Q: The target is ribonuclease P protein component 2 from an archaeon, part of the enzyme that trims precursor tRNAs. Its sequence, perhaps one domain of the protein, is: MKKLPPALRKRKRYIAFEIIAIKKINSKDLIVAIRESLLSLFGDYFSADAEIWLEYFNGRQGILRCNHTALNKVKIALTLVGKVKDCKVIPLILGVSGTIKKCKRKYLRGVGNASSSNRI
The binder is a nanobody, numbered sequentially along the chain rather than by an antibody scheme. The starting design is: QVQLQESGGGLVQAGGSLRLSCAASGGTFRLYVMGWFRQAPGKEREFVAASLSLLDTTYYADSVRGRFTISRDNAKNTVYLEMNSLKPEDTAVYYCAAVLATNTGDLRPSDFDFWGQGTQVTVSS

Here is the predicted structure of the unmutated complex.
Amino acid sequence: MKKLPPALRKRKRYIAFEIIAIKKINSKDLIVAIRESLLSLFGDYFSADAEIWLEYFNGRQGILRCNHTALNKVKIALTLVGKVKDCKVIPLILGVSGTIKKCKRKYLRGVGNASSSNRI
Amino acid sequence: QVQLQESGGGLVQAGGSLRLSCAASGGTFRLYVMGWFRQAPGKEREFVAASLSLLDTTYYADSVRGRFTISRDNAKNTVYLEMNSLKPEDTAVYYCAAVLATNTGDLRPSDFDFWGQGTQVTVSS
Repeated sequence: MKKLPPALRKRKRYIAFEIIAIKKINSKDLIVAIRESLLSLFGDYFSADAEIWLEYFNGRQGILRCNHTALNKVKIALTLVGKVKDCKVIPLILGVSGTIKKCKRKYLRGVGNASSSNRI
Repeated sequence: QVQLQESGGGLVQAGGSLRLSCAASGGTFRLYVMGWFRQAPGKEREFVAASLSLLDTTYYADSVRGRFTISRDNAKNTVYLEMNSLKPEDTAVYYCAAVLATNTGDLRPSDFDFWGQGTQVTVSS
């Protein structure tokens, strides 16, 4: 199988976010809520084309992947999630990057910022 | 730093009512999840109720739902616990606690950063 030329390959973007809530949010419930928001706002075709994936989520902070062409609409869909199952929420976008590593280092508290404990 | 001070504890007969208050200072009160916990002698500290005014939401332990009501007065930086239909098993030291709403956990004692000194509630038979 021939590899697609770089100009035809979809680039990924990684959205760092955090959740204001009275308690931690389950990751499976969160991705369902995000997909429902995206579907409700932009329909089936766009939702599939956005290729969203929850790369990381610890119940408070996370990283949502999408295609670069979908970035603005995915950000809107995320911020408009008001409820995850029976738990009211406010999603806050912390930043966007082209890699998971940079996203964790720059935007997430206590993730990807661990000091080198192997130094002596 | 957030400082918390409970008041309103005391002795009450079973079936009675009591209102606890927790005054908060230091920090922006409305950005915090405010919680009530209790600890009976020989038992672990357990969750009672929590409030987050940013989302107009509350959460109760099953053992107190329908009997206890948490409320807030943001102008006074105070959270309340109205305790009705009190039972002897509600006897405990009651603690006020706080955690920033972006740093919440699973409403366990270890998930809260700031604590009051506690107030004794005793429910007699």
How does it sit on the target?

A: In the starting model, its second and third CDR loops do most of the work. The target offers a greasy patch (Ile20, Ala21, Ile22, Val89, Ile90) ringed by positive charge (Lys23, Lys24, Arg60, Lys88, Arg119). From CDR2, the nanobody's Leu52 rests on Ala21 and Ile22, and its Leu55 on Ile20 and the Lys88 to Ile90 stretch. From CDR3, Thr104 hydrogen-bonds to the backbone of Ala21, Gly105 pairs backbone to backbone with Lys24, and Leu107 covers Lys23. Val33 of CDR1 adds contact with Ile22. Structures and effects alike are computed: each effect is a structure prediction model's judgement of the interface, with no experiment behind it.

Q: Take a variant with two swaps in the nanobody, aspartate 56 to tyrosine in CDR2 and threonine 102 to tryptophan in CDR3. Asp56 only grazes the target's Lys88, while Thr102 lies against Glu18 and Ile20. Is the effect on predicted affinity positive, negative, or null?

A: Negative, by a large margin, so the starting design remains the parent. The model finds no reliable placement for this variant, leaving no new contacts to read. Tryptophan's bulk where a small threonine sat may be part of the problem, but the two swaps can't be separated.

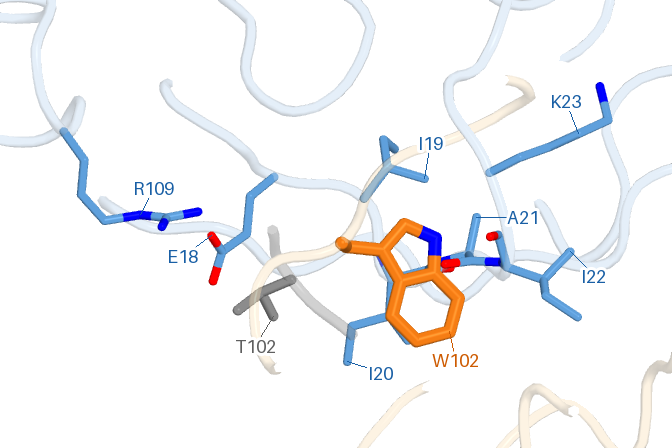
Threonine 102 to tryptophan, laid onto the parent's pose, near target residues Glu18, Ile20 and Ile22; the old side chain is gray, the new one orange and the target blue. Each close-up shows one of several predicted models, with close polar atoms joined by dashes; the discussion ignores those that don't recur across predictions.

Q: Now serine 51 to asparagine, in CDR2, with threonine 102 to aspartate. Ser51 lightly touches the target's Ile22, and Thr102 again lies against Glu18 and Ile20. Is predicted binding impaired by the pair?

A: Yes, severely impaired, and the parent is unchanged. Again the model commits to no clear pose. Aspartate would bring negative charge close to the target's own Glu18, a plausible source of repulsion, though asparagine 51 may share the blame.

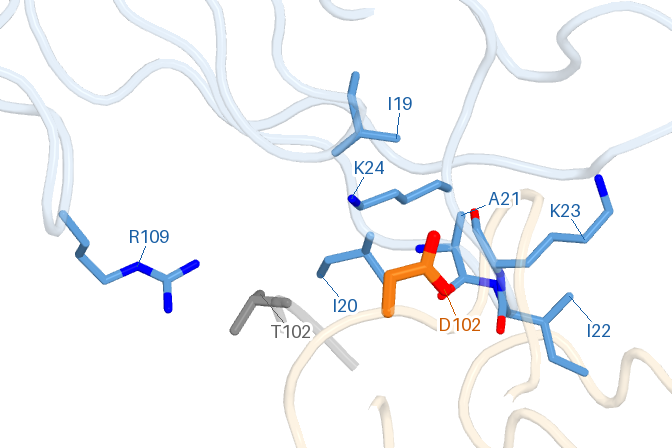
Threonine 102 to aspartate, laid onto the parent's pose, with target residues Ile20, Ile22 and Lys23 among those drawn.

Q: Briefly: threonine 57 to serine plus tyrosine 59 to aspartate, both in CDR2, and predicted binding? Thr57 rests on the target's Ile22, and Tyr59 just brushes Ile22 and Lys23.

A: Improves it, clearly. This variant becomes the parent. Ser57 still rests on Ile22, while Asp59 forms a salt bridge with the target's Lys23. Opposite charges meeting there probably help, although the pair was only judged together.

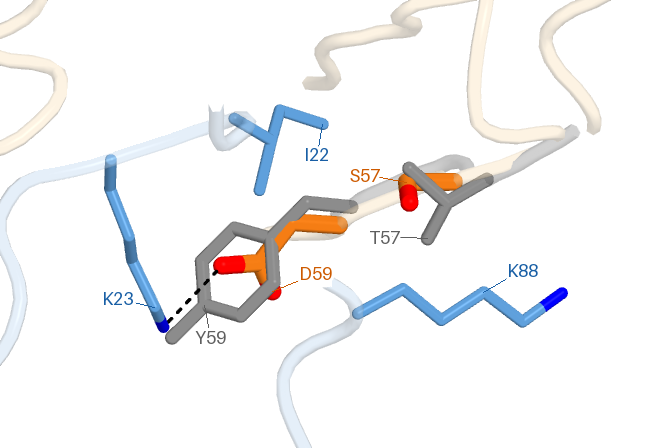
Threonine 57 to serine and tyrosine 59 to aspartate, beside target residues Ile22, Lys23 and Lys88.

Q: Next, valine 33 to alanine in CDR1 with alanine 101 to arginine in CDR3. Val33 packs against the target's Ile22; Ala101 makes slight contact with Ile20 and Ala21. Is the effect on predicted affinity positive, negative, or null?

A: Negative, and heavily so; the parent stays. No trustworthy pose emerges. One likely reason is that arginine puts a large positive charge against a greasy patch on an already positive surface, but the trimmed valine could matter too.

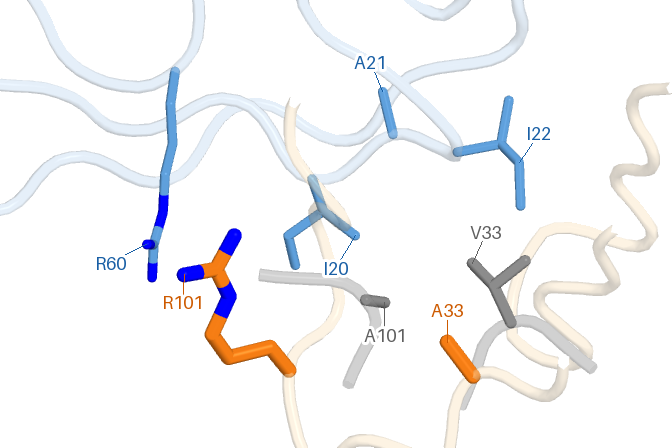
Valine 33 to alanine and alanine 101 to arginine, near target residues Ile20, Ala21, Ile22 and Arg60.

Q: Consider leucine 52 to valine with aspartate 56 to serine, both in CDR2. Leu52 covers the target's Ala21 and Ile22, and the backbone of Asp56 hydrogen-bonds to Lys88. Is predicted binding impaired?

A: Yes, plainly impaired, so the parent is kept. Val52 still reaches Ile22 but no longer Ala21, and Ser56 keeps only a light touch on Lys88. Ser57 also leaves Ile22, while Leu55 picks up Ala21. The shorter valine probably fills the greasy patch less well, with the lost hydrogen bond as a second candidate.

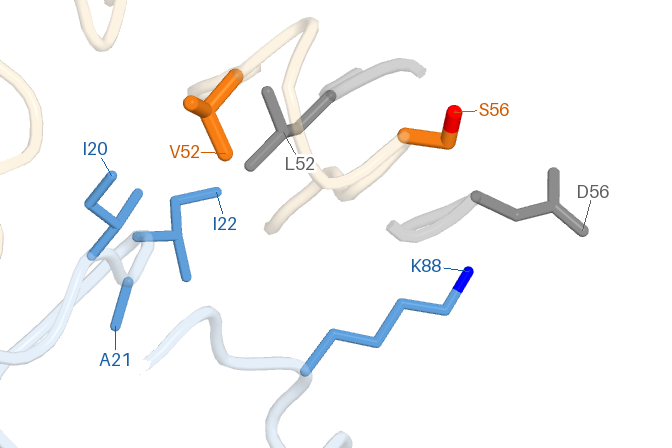
Leucine 52 to valine and aspartate 56 to serine, facing target residues Ala21, Ile22 and Lys88.

Q: Briefly: leucine 55 to tyrosine in CDR2 plus asparagine 103 to glycine in CDR3, and predicted binding? Leu55 spans the target's Ile20, Lys88, Val89 and Ile90; Asn103 grazes Arg60 and Arg109.

A: Impairs it, by a wide margin. The parent holds its place, and the model offers no dependable pose. Tyrosine is bulkier and more polar than leucine, which may suit this greasy contact poorly, though glycine 103 can't be cleared.

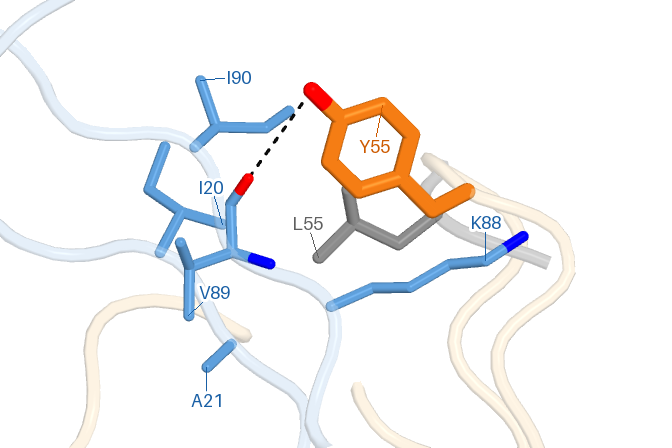
Leucine 55 to tyrosine, with target residues Ile20, Lys88, Val89 and Ile90.

Q: In CDR3, try alanine 101 to valine with threonine 104 to valine. Ala101 touches the target's Ile20 and Ala21 only lightly, and Thr104 sits on Ile22. Is the effect on predicted affinity positive, negative, or null?

A: Positive, a clear gain, and this variant is the new parent. Val101 touches the same residues as lightly as before. Val104 stays on Ile22 and also reaches Lys23 and Arg60. Some contacts shrink elsewhere: Leu54 leaves Ile90, Leu55 leaves Ile20, and Thr102 leaves Glu18. A greasier side chain at 104 probably suits Ile22 better, though the swaps were not split.

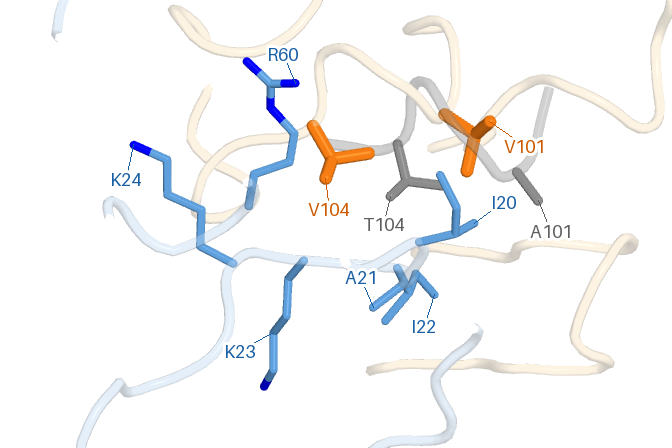
Alanine 101 to valine and threonine 104 to valine, around target residues Ile22, Lys23 and Arg60.

Q: Now alanine 50 to valine in CDR2 and aspartate 113 to glutamine in CDR3. Ala50 packs on the target's Ile22, and Asp113 forms a salt bridge with Arg119. Is predicted binding impaired?

A: Yes, clearly impaired; the parent stands. Val50 remains on Ile22, but Val104 loses its contact there, and Gln113 has no lasting contact with the target. Leu54 regains Ile90. The larger valine 50 may disturb its neighbours around Ile22, and the lost salt bridge may add to the cost.

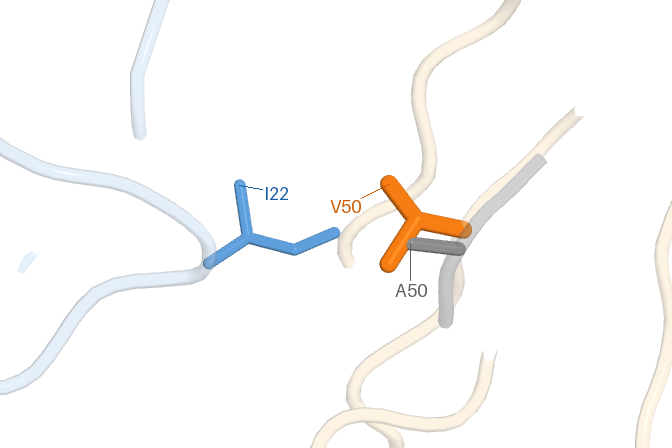
Alanine 50 to valine, next to the target's Ile22.

Q: Briefly: threonine 58 to isoleucine in CDR2 plus asparagine 103 to aspartate in CDR3, and predicted binding? Thr58 skims the target's Ile22; Asn103 lightly meets Arg60 and Arg119.

A: No real effect, so the parent is retained. Ile58 skims Ile22 just as before. Asp103 gains a salt bridge with the target's Arg109, yet the prediction barely moves, perhaps because a charge pair at this spot contributes little.

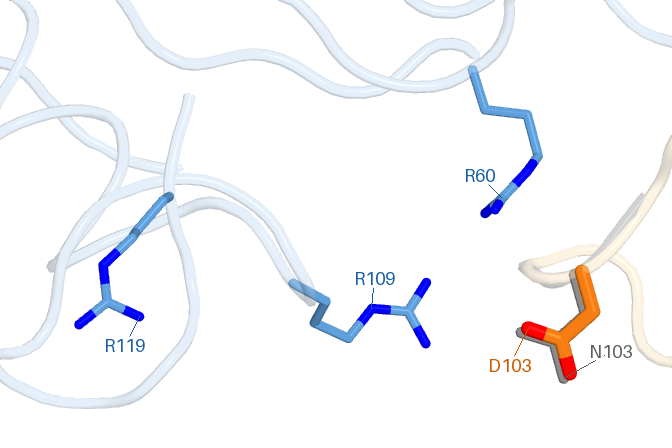
Asparagine 103 to aspartate, near target residues Arg60, Arg109 and Arg119.

Q: What about threonine 58 to tyrosine with glycine 105 to glutamate? Thr58 skims the target's Ile22, while Gly105 pairs backbone to backbone with Lys24. Is the effect on predicted affinity positive, negative, or null?

A: Negative, and strongly; the parent is not replaced. Tyr58 touches Ile22 no more than threonine did. Glu105 loses the backbone pairing and only grazes Lys23, Lys24 and Arg60. Thr102 drops its backbone hydrogen bond to Arg60, and Val104 leaves Ile22 and Lys23. New contacts from Leu54 to Ile90 and Asp56 to Lys88 don't make up for this. Glutamate's added bulk probably upsets the close backbone contact.

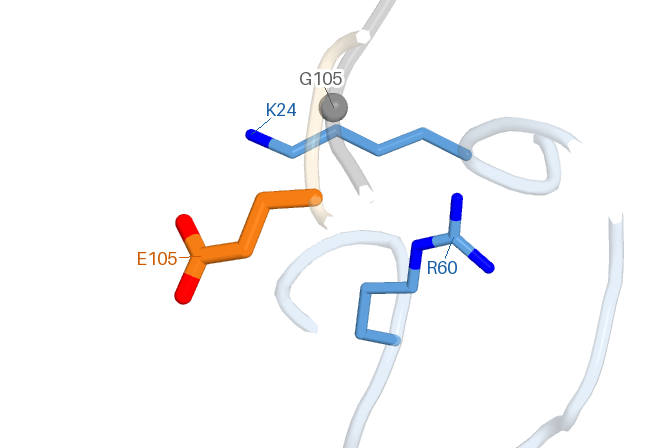
Glycine 105 to glutamate, facing target residues Lys24 and Arg60.

Q: Then leucine 55 to serine with valine 104 to isoleucine. Leu55 covers the target's Lys88, Val89 and Ile90; Val104 covers Ile22, Lys23 and Arg60. Is predicted binding impaired?

A: Yes, drastically, and the parent remains. No pose can be relied on. Small, polar serine gives up leucine's greasy surface, a likely cause, but the extra bulk of isoleucine 104 is also in play.

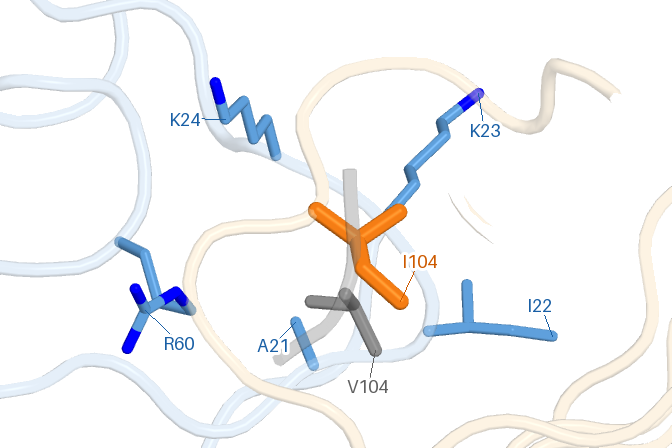
Valine 104 to isoleucine, laid onto the parent's pose, with target residues Ile22, Lys23 and Arg60.

Q: Briefly: serine 51 to valine plus glycine 105 to aspartate, and predicted binding? Ser51 lightly touches the target's Ile22, and Gly105 holds its backbone pairing with Lys24.

A: Impairs it, plainly; no change of parent. Val51 touches Ile22 as lightly as serine did. Asp105 keeps the backbone pairing, adds a salt bridge with Lys24, and gains a backbone hydrogen bond to Arg60, while Leu54 reaches Ile90. These contacts look richer, so they don't explain the loss.

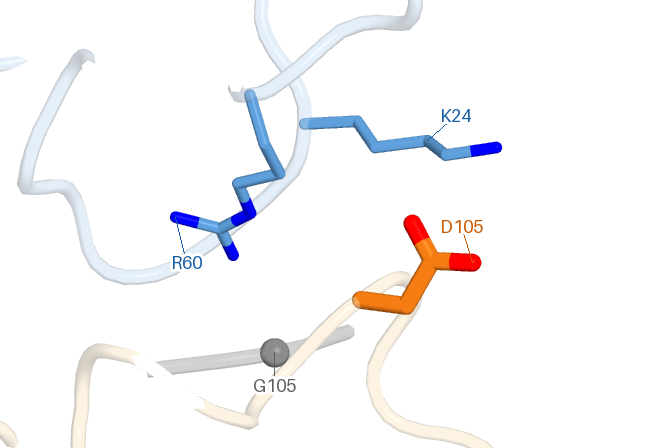
Glycine 105 to aspartate, beside target residues Lys24 and Arg60.

Q: And serine 51 to aspartate with glycine 105 to asparagine? The old residues are the same: Ser51 with its light touch on the target's Ile22, Gly105 paired with Lys24. Is the effect on predicted affinity positive, negative, or null?

A: Negative, by a large margin, leaving the parent as it was. The model settles on no convincing pose. A charged aspartate beside greasy Ile22 is a reasonable suspect, as is any side chain at 105; the pair doesn't say which.

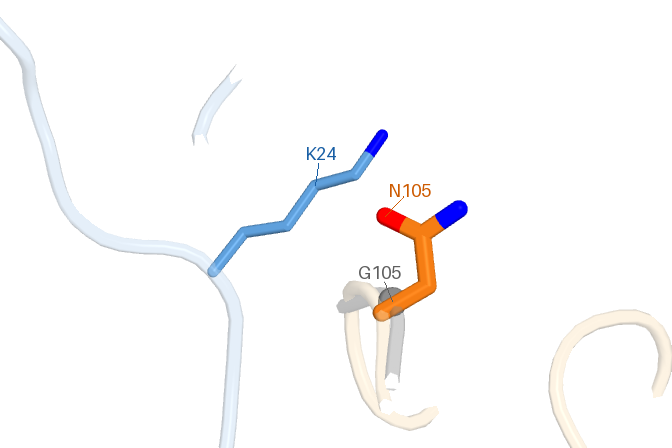
Glycine 105 to asparagine, laid onto the parent's pose, by the target's Lys24.

Q: Consider leucine 55 to valine with aspartate 106 to glutamate in CDR3. Leu55 covers the target's Lys88, Val89 and Ile90, and Asp106 lies on Lys24. Is predicted binding impaired?

A: No, it's essentially preserved, with no gain to displace the parent. Val55 now meets Ile20 and Ile90, Glu106 only skims Lys24, and Asp56 forms a salt bridge with Lys88. Valine is still greasy, which probably keeps position 55 working.

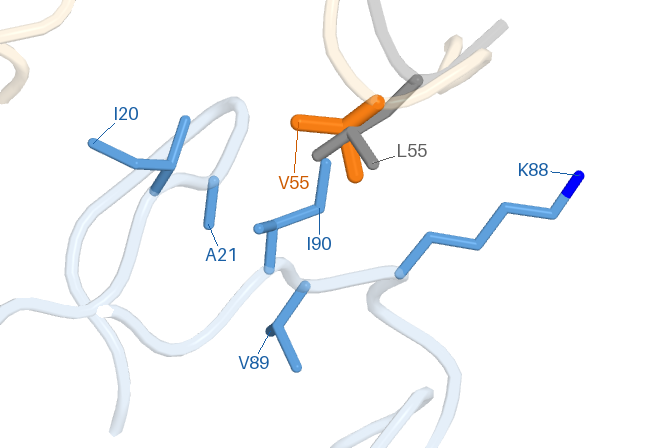
Leucine 55 to valine, among target residues Ile20, Lys88, Val89 and Ile90.

Q: Briefly: serine 51 to asparagine plus leucine 52 to glycine, and predicted binding? Ser51 touches the target's Ile22 lightly; Leu52 packs on Ala21 and Ile22.

A: Impairs it, severely. The parent is kept, and no sound pose is found. Glycine removes leucine's whole side chain from the greasy patch, which probably costs a good deal, though asparagine 51 may contribute.

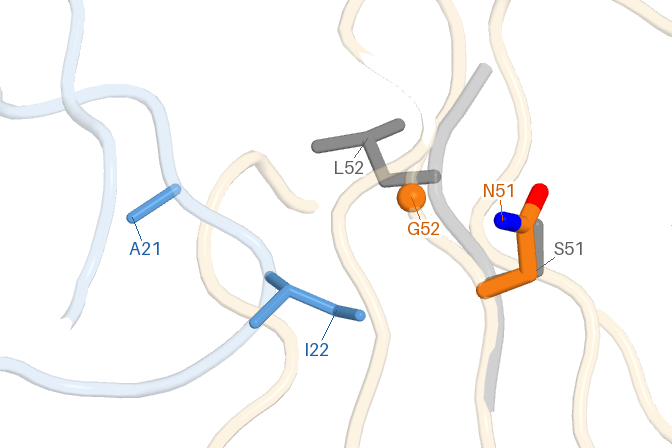
Serine 51 to asparagine and leucine 52 to glycine, laid onto the parent's pose, near target residues Ala21 and Ile22.

Q: Next, glycine 105 to tryptophan with aspartate 106 to serine. Gly105 pairs with the backbone of the target's Lys24, and Asp106 lies on that same lysine. Is the effect on predicted affinity positive, negative, or null?

A: Negative, and large; the parent stays put. Trp105 spreads over Lys24, Asn58, Arg60 and Ala114, but the backbone pairing is gone and Ser106 has no steady contact. Ala50 leaves Ile22, Leu52 leaves Ala21, and Val104 leaves Lys23, while Leu54 gains Ile90. The bulky tryptophan probably shifts the loops off their better contacts.

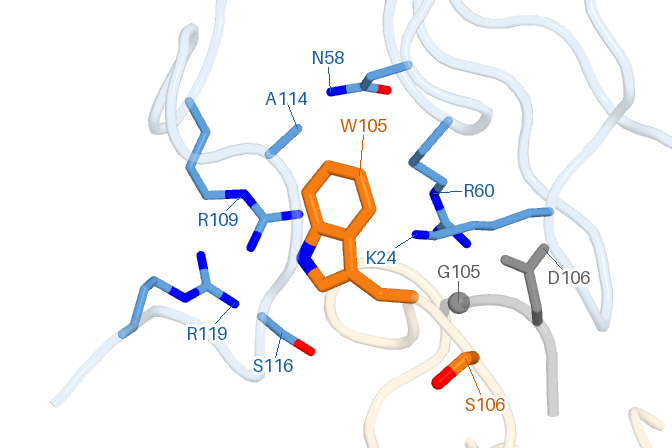
Glycine 105 to tryptophan and aspartate 106 to serine, around target residues Lys24, Asn58, Arg60 and Ala114.

Q: Now threonine 102 to alanine with aspartate 113 to tyrosine. The backbone of Thr102 hydrogen-bonds to the target's Arg60, and Asp113 has its salt bridge with Arg119. Is predicted binding impaired?

A: No, it's about the same, and the parent carries on. Ala102 keeps the backbone bond to Arg60 and adds one to Arg109. Tyr113 finds no steady partner, so the salt bridge is lost. Alanine is small, like threonine, which may be why position 102 accepts it.

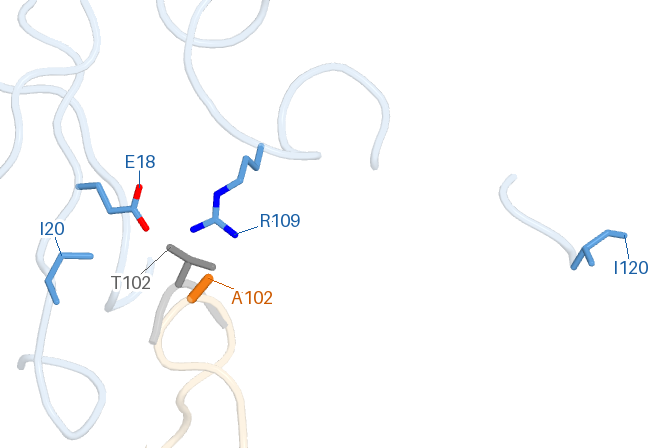
Threonine 102 to alanine, near target residues Glu18, Ile20 and Arg109.

Q: Briefly: aspartate 59 to methionine plus leucine 107 to isoleucine, and predicted binding? Asp59 forms a salt bridge with the target's Lys23, and Leu107 packs on the same lysine.

A: Impairs it, by a wide margin, so the parent is unchanged. No pose is held with confidence. Uncharged methionine can't replace the salt bridge, a likely part of the loss, but the leucine swap may matter as well.

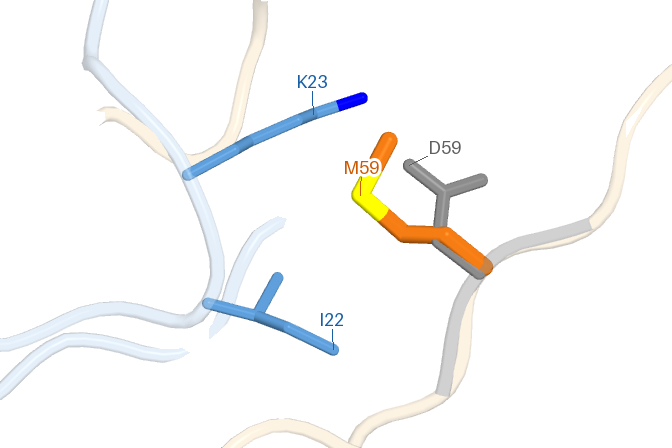
Aspartate 59 to methionine, laid onto the parent's pose, beside target residues Ile22 and Lys23.

Q: Which design is best overall, then?

A: The parent that came out of the alanine 101 and threonine 104 swaps. It carries serine 57, aspartate 59, valine 101 and valine 104, and is predicted to bind better than the starting design, with moderate confidence in its interface. Its sequence is: QVQLQESGGGLVQAGGSLRLSCAASGGTFRLYVMGWFRQAPGKEREFVAASLSLLDSTDYADSVRGRFTISRDNAKNTVYLEMNSLKPEDTAVYYCAAVLVTNVGDLRPSDFDFWGQGTQVTVSS

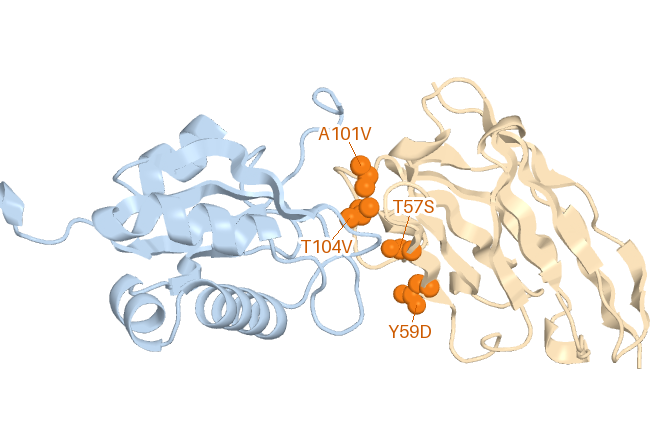
The whole final complex, with the target pale blue, the nanobody pale orange, and the side chains that differ from the start shown as orange spheres.

Q: What does this target want from a binder?

A: The predictions favor greasy side chains over the target's Ile20 to Ile22 and Val89 to Ile90 patch, with negative charge placed at Lys23. Most swaps came in pairs, so these lessons are leanings.

In CDR2, keep leucine at 52, since valine and glycine both came with losses. Position 55 wants an aliphatic side chain: valine held level, while tyrosine and serine fell far. Aspartate at 59 arrived with a gain, and its removal with a large loss. Serine 51 is best left alone, as every variant that changed it did worse.

In CDR3, keep glycine at 105. Glutamate, aspartate, asparagine and tryptophan all came with losses, even when contacts seemed to increase. Valine suits 104, and 102 should stay small, with tryptophan and aspartate avoided. Avoid arginine at 101. Val33 and Ala50, both on Ile22, are also safer unchanged.

Finally, an extra salt bridge is no guarantee. One gained at 103 brought no benefit, and the one at 113 was lost without clear cost when alanine 102 came along. On this surface, the predictions reward snug, greasy contact and one well-placed acid more than charge added wherever it fits.